Side-chain swaps in a minibinder against HopPmaJ(Pto)

The target was HopPmaJ(Pto), a bacterial type III effector. Its binding site spanned helices and adjoining loops, with a mixture of nonpolar, polar and charged side chains.

Target sequence: MHQEPFLQALRQAPEGQTFQATQAFIDTAFHYRPTRFSNGPLVNEAGKNEGSCKIFAMALLLGLSESECLQCFGDYYRIDVLDNPQAKDHANIRQFIKTGYAGLQFDEPALRLRNSPESR

Starting binder, 91 residues: MSLLERVVRRLERLAREAPKDDPDAAFIAETLAEVVLAEAKEEGGELTPRQLRRLVRRHRENARYLPPAERAYQERYLDEVEEEIEEEERR

The two are predicted to dock like this:
């Protein structure tokens, strides 16, 4: 049930999704393990670009489209990247626009279930 | 029992029966059950075979890009969901 409100908000108003809300959802719903991943030619060592690592891993697991995945970056995507096509910031977002999921490769799963109180 | 209920119960059973020394197995089954429930809520509380097949197709496409251990469980559990769809269509 952690996932339903997030998925509903994203589906109904994708351009309203924020990076902060997405990160808060991921941190609440999952346990994050820093993981090395590649995105086309970009190699992200474990612990680097953790916002992108979390979003890409979550998007694959929850069956998001590539468009929905991009919207999870919020204004980093909608403003910083889309309004500034010649800039070099947010390299992982800019690369994902080019290669999508097909360019992603994770060395290990970045997300796990959070332990429930009953499981501790 | 509705198609939705059978699918969710099957995925929850797969999570409970998963090897305890393999956290990916239970994680993937539980995550997929939650995704199915979320889709059903968006569709008015139930899922038709056609709607559930669309969900399966979307998740199978994304599964190609999961780390290998997660991909294997996701593909297996999606096969379990398709089996329930086929049983529903034979009823």
């Amino acid at each position: 049930m952690h996932q339903e409100p997030f998925l509903q908000a994203l589906r109904q108003a994708p351009e309203g999704q924020t990076f902060q809300a997405t990160q808060a959802f991921i941190d609440t719903a999952f346990h994050y393990r820093p993981t090395r991943f590649s995105n086309g030619p970009l190699v992200n060592e474990a612990g680097k670009n953790e916002g992108s690592c979390k979003i890409f891993a979550m998007a694959l697991l929850l069956g998001l489209s590539e468009s929905e995945c991009l919207q999870c970056f919020g204004d980093y995507y909608r403003i910083d990247v889309l309004d500034n096509p010649q800039a070099k910031d947010h390299a992982n977002i800019r690369q994902f626009i080019k290669t999508g999921y097909a360019g992603l490769q994770f060395d290990e799963p970045a997300l796990r279930l959070r332990n429930s109180p009953e499981s501790r | 029992m509705s198609l939705l209920e059978r699918v969710v119960r099957r995925l929850e059973r797969l999570a409970r029966e998963a090897p305890k020394d393999d956290p990916d197995a239970a994680f993937i089954a539980e995550t997929l059950a939650e995704v199915v429930l979320a889709e059903a809520k968006e569709e008015g509380g139930e899922l038709t075979p056609r709607q559930l097949r669309r969900l399966v197709r979307r998740h199978r496409e994304n599964a190609r890009y999961l780390p290998p251990a997660e991909r294997a469980y996701q593909e297996r559990y999606l096969d379990e969901v398709e089996e329930e769809i086929e049983e529903e269509e034979r009823r």

The structures and the effects on binding all came from computation, and none was measured. Each step made a swap in the baseline, meaning the best design up to that point, beginning with the starting binder.

1. K41R reduced predicted target engagement relative to the baseline. Lys41, in the binder's second helix, lay against target Glu4 and formed a salt bridge with it. Arginine kept both interactions while replacing the compact amine with a broad guanidinium group. The contacts did not explain the decline, and lysine stayed.

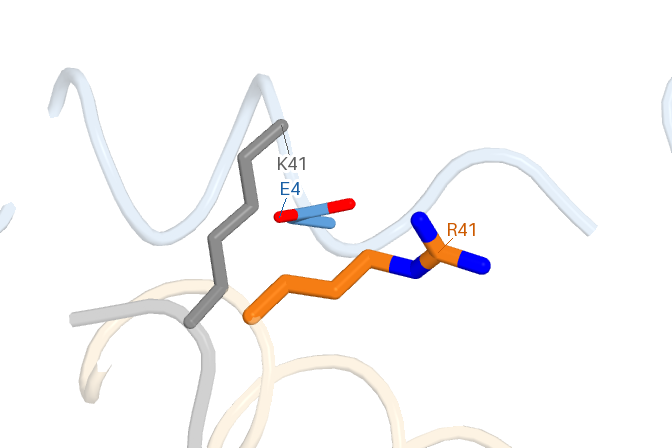
K41R beside target Glu4, with the old side chain in gray, the new one in orange and the target residue in blue. Throughout, dashed lines are the polar contacts of just the one model drawn; some don't hold up in repeat predictions, and the text doesn't count them.

2. Taken alone, the Q74R variant was predicted to bind far less tightly than the baseline. Gln74, in the binder's fourth helix, only grazed target Leu61. The arginine variant could not be placed reliably on the target, leaving no new contacts to interpret. The swap was dropped.

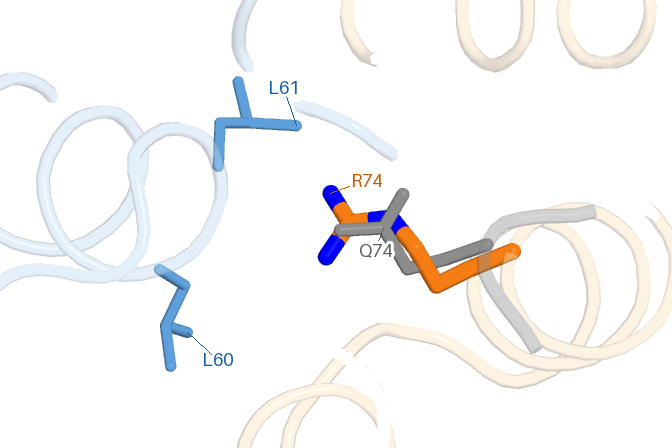
Q74R with target Leu60 and Leu61.

3. Following R58K, the target was expected to be bound less well than by the baseline. Arg58, in the binder's third helix, rested on target Gly63 and hydrogen-bonded to its backbone, despite the nearby positive charge of target Arg11. Lysine kept that unfavorable neighbor but lost the Gly63 interactions, and binder Asn62 came away from target Tyr101. Arginine's reach probably helped offset the repulsion, and it was retained.

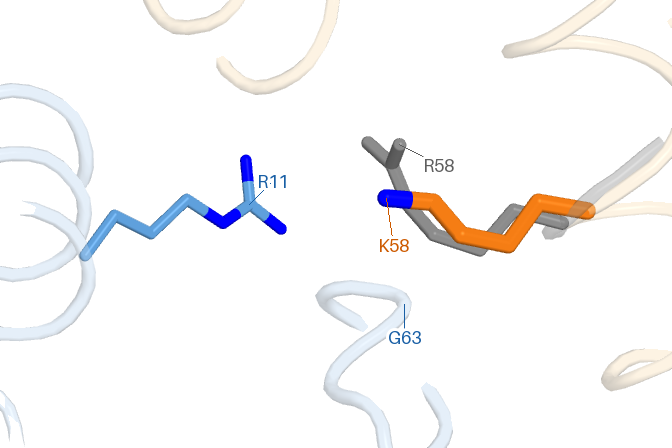
R58K near target Arg11 and Gly63.

4. A38H sharply reduced modelled engagement relative to the baseline. Ala38, in the binder's second helix, sat against target Glu4. Histidine gave no trustworthy model of the complex, so crowding by the larger ring was only a possible explanation. Alanine stayed.

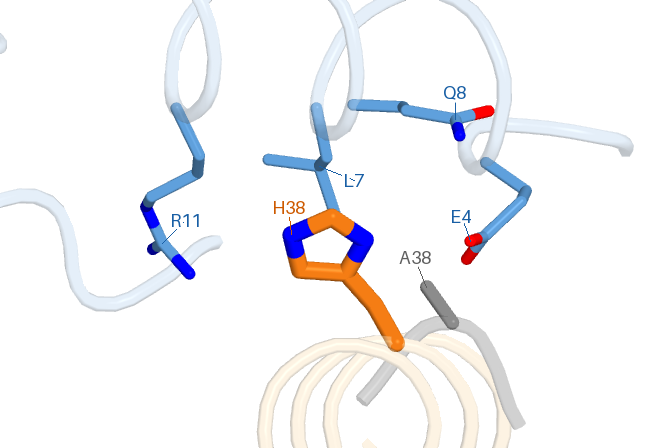
A38H among target Glu4, Leu7, Gln8 and Arg11.

5. On its own, H59I was predicted to give looser binding than the baseline. His59, in the binder's third helix, lay against target Leu62 and Gly63. Isoleucine merely brushed Gly63, and binder Arg58 also lost its packing there. The branched side chain apparently could not cover the surface reached by the flat ring, and the swap was discarded.

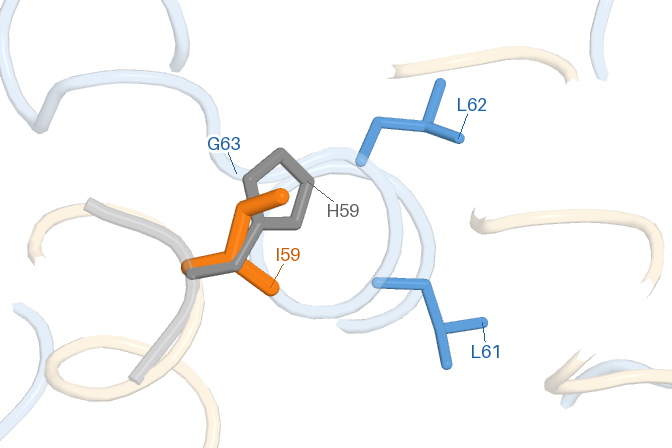
H59I with target Leu61, Leu62 and Gly63.

6. Following E30P, computed binding was far worse than for the baseline. Both residues at this position in the binder's second helix scarcely reached target Leu113. Elsewhere, binder Phe27 lost target Leu111, while binder Glu34 gained packing and a hydrogen bond with target His2. Proline lacks the backbone amide hydrogen that a helix uses, so it may have distorted this segment. Glutamate stayed.

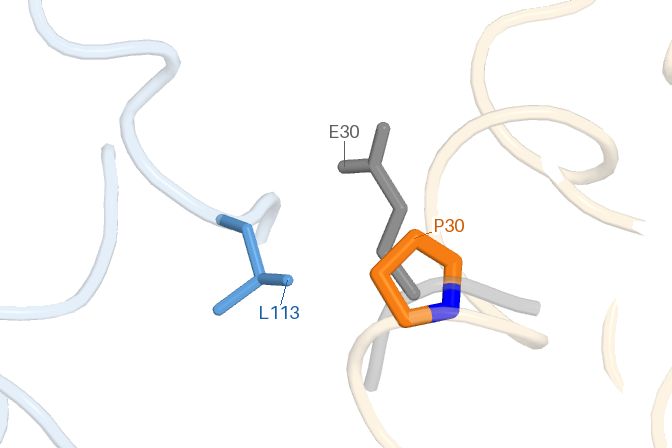
E30P beside target Leu113.

7. P67M lowered predicted engagement relative to the baseline. Pro67, in the loop between the binder's third and fourth helices, nestled against target Phe106, Glu108 and Pro109. Methionine kept these partners and added target Asp107, so lost contacts were not the explanation. Proline's rigid ring may have helped hold the loop in shape, and it was kept.

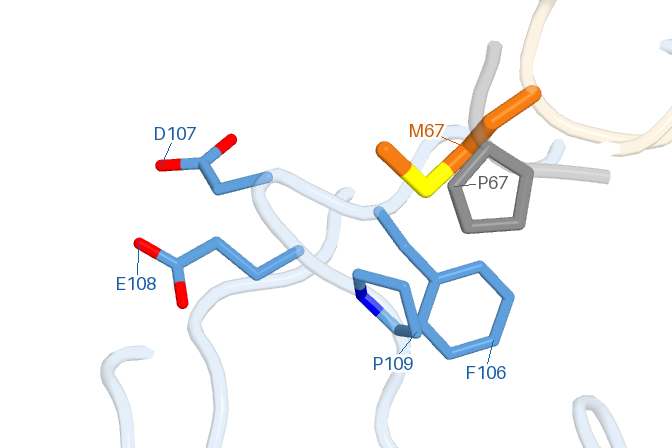
P67M alongside target Phe106, Asp107, Glu108 and Pro109.

8. Taken alone, the T31I variant was predicted to bind more tightly than the baseline. Thr31, in the binder's second helix, made only glancing contact with target Gln3, Leu61 and Leu62. Isoleucine packed against target Phe30. Trading a hydroxyl for more hydrocarbon probably suited this aromatic and leucine-rich patch. T31I was carried forward into the baseline.

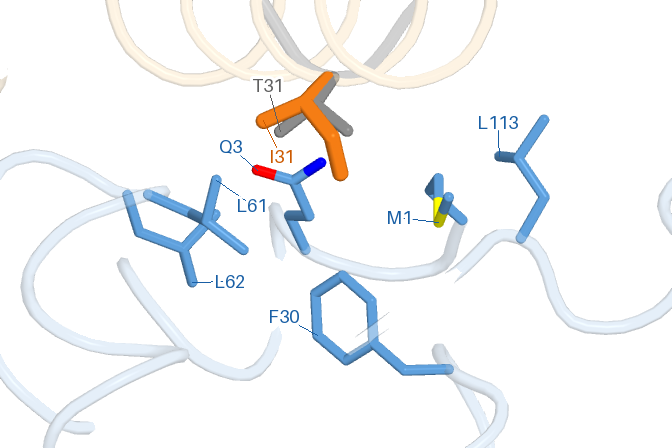
T31I with target Gln3, Phe30, Leu61 and Leu62 among the surrounding residues.

9. Following Q74R, now on the Ile31 baseline, the target was expected to be bound far less well. Where binder Gln74 had skimmed target Leu61, arginine hydrogen-bonded to its backbone. Binder Ile31 also gained contact with target Leu62, and binder Ala38 with target Leu7. In the binder's third helix, however, Arg58 lost its bond to the target Gly63 backbone, His59 left target Leu62, and Asn62 left target Leu60. These losses apparently outweighed the gains, and glutamine stayed.

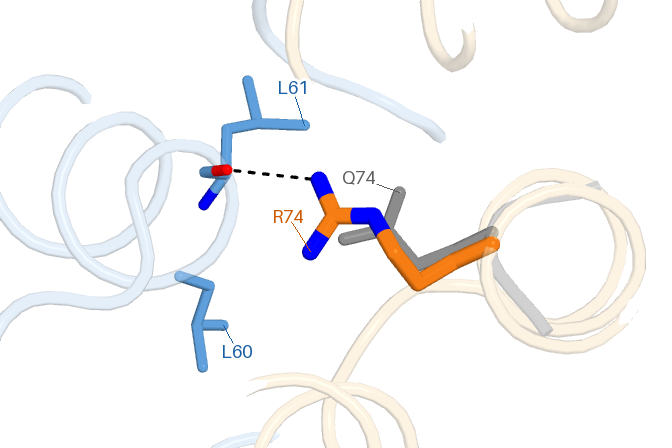
Q74R near target Leu60 and Leu61.

10. Y65N greatly reduced computed engagement relative to the baseline. Tyr65, in the binder's third helix, covered target Leu60, Tyr101 and Ala102. Asparagine still met Leu60 and Tyr101 and added a hydrogen bond to the Tyr101 backbone, but lost Ala102. Binder Asn62 also lost its bond to the target Leu64 backbone. A small amide seemed a poor substitute for the broad ring, so tyrosine remained.

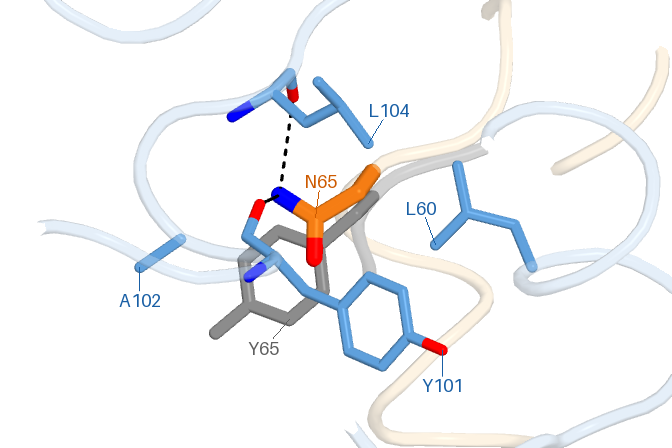
Y65N with target Leu60, Tyr101, Ala102 and Leu104.

11. By itself, E70W was predicted to make binding much weaker than the baseline's. Glu70, in the binder's fourth helix, leaned on target Pro109, and tryptophan extended that contact to target Leu61 and Leu111. Meanwhile, binder Leu66 lost target Leu61, and binder Asn62 lost its bond to the target Leu64 backbone. The bulky indole may have won its place by displacing a neighbor. The swap was dropped.

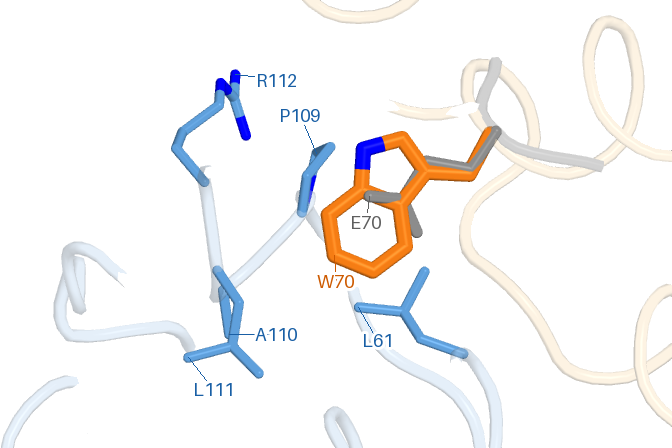
E70W beside target Leu61 and the stretch from Pro109 to Arg112.

12. Following A38H, this time with Ile31 present, modelled binding was far worse than for the baseline. Binder Ala38 had simply rested on target Glu4, whereas histidine also hydrogen-bonded to it and reached target Leu7. Yet binder His59 lost target Gly63, and binder Asn62 lost its bond to the target Leu64 backbone. The larger side chain may have shifted the binder across the site. Alanine was again retained.

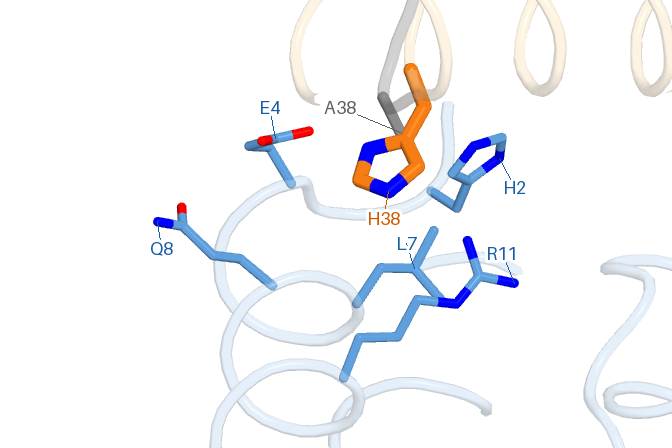
A38H with target His2, Glu4, Leu7, Gln8 and Arg11.

13. E70Y improved predicted engagement relative to the baseline. Tyrosine kept binder Glu70's contact with target Pro109, added target Leu61 and hydrogen-bonded to the target Leu111 backbone. Binder Pro68 and Ala69 settled against target Asp107 and Pro109, respectively, and binder Lys41 gained a hydrogen bond to target Gln8. Binder Asn62 lost its bond to target Leu64 here too, so that loss alone could not account for the earlier setbacks. Unlike tryptophan, tyrosine preserved binder Leu66's packing and supplied a backbone hydrogen bond, which plausibly made the difference. E70Y joined T31I in the baseline.

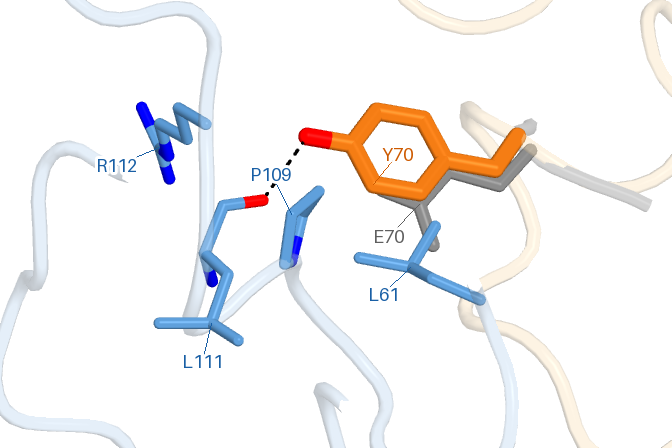
E70Y with target Leu61, Pro109, Leu111 and Arg112.

14. Taken alone, the Y70I variant was expected to bind far less tightly than the baseline. Isoleucine still met target Pro109 but gave up tyrosine's contact with target Leu61 and its bond to the Leu111 backbone. Binder Pro68 lost target Asp107, and a regained salt bridge between binder Asp24 and target Arg112 did not compensate. Nonpolar character alone seemed insufficient here, and tyrosine stayed.

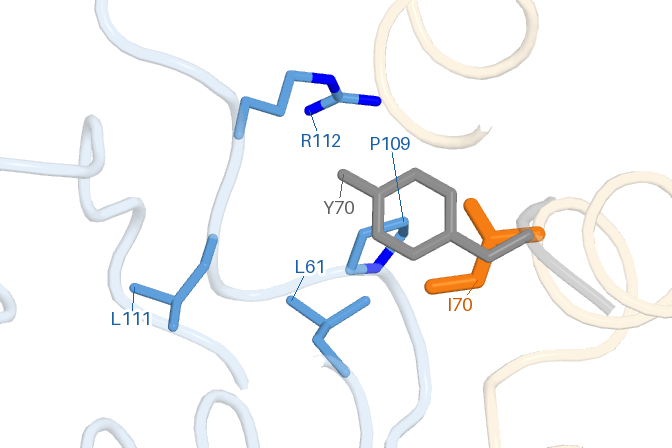
Y70I near target Leu61, Pro109, Leu111 and Arg112.

15. Following N62R, the target was predicted to be bound better than by the baseline. By this stage Asn62, in the binder's third helix, only brushed target Leu60, Leu64 and Tyr101. Arginine lay against Leu60 and Tyr101 and restored the hydrogen bond to the Leu64 backbone, although binder Ala69 lost target Pro109. The longer side chain probably spanned a gap that asparagine no longer bridged. N62R was carried forward.

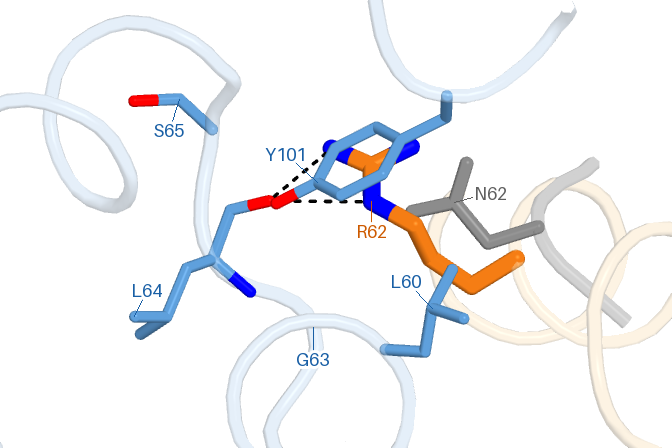
N62R among target Leu60, Gly63, Leu64, Ser65 and Tyr101.

16. K41E left computed engagement comparable to the baseline. Binder Lys41 had packed against target Glu4 and Gln8 and hydrogen-bonded to Gln8. Glutamate lost these interactions and put a like charge near Glu4, while binder Phe27 gained contact with target Met1. The contacts did not clearly explain why charge reversal was tolerated. The baseline kept lysine.

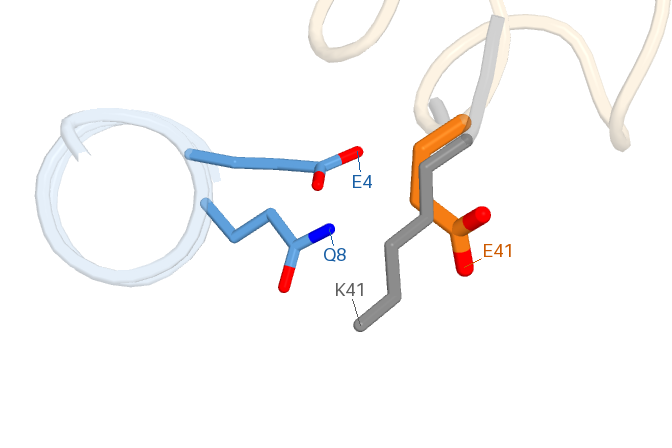
K41E beside target Glu4 and Gln8.

The best design overall was T31I/N62R/E70Y, reached at step 15. It was predicted to bind far better than the starting binder, and its interface was modelled with confidence.

Final binder: MSLLERVVRRLERLAREAPKDDPDAAFIAEILAEVVLAEAKEEGGELTPRQLRRLVRRHRERARYLPPAYRAYQERYLDEVEEEIEEEERR

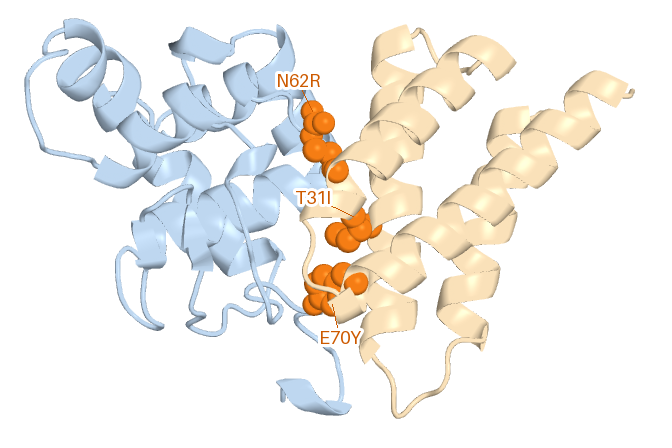
The whole final complex, with the target in pale blue, the binder in pale orange and the side chains changed by T31I/N62R/E70Y as orange spheres.

The predictions favored a binder that covered the target's nonpolar surface while hydrogen-bonding to the backbone of its loops. On the binder, that meant a nonpolar Ile31 against target Phe30, a long Arg62 reaching across target Leu60 and Tyr101 to the Leu64 backbone, and Tyr70 pairing contact at target Leu61 and Pro109 with a bond to the Leu111 backbone.

They also favored keeping binder Arg58 for its bond to target Gly63, the rings of binder His59 and Tyr65 for packing, a small Ala38 and a rigid Pro67. Binder Phe27, Glu34, Val35 and Leu66 contributed contacts as well, but were never swapped. A positive charge at binder position 41 did not appear essential.

The binder changes that the predictions most strongly disfavored were proline at helical position 30, histidine at 38, asparagine at 65, tryptophan or isoleucine at 70, and arginine at 74. Several of these added local contacts while costing others elsewhere, so the predictions favored side chains that fitted the interface as a whole.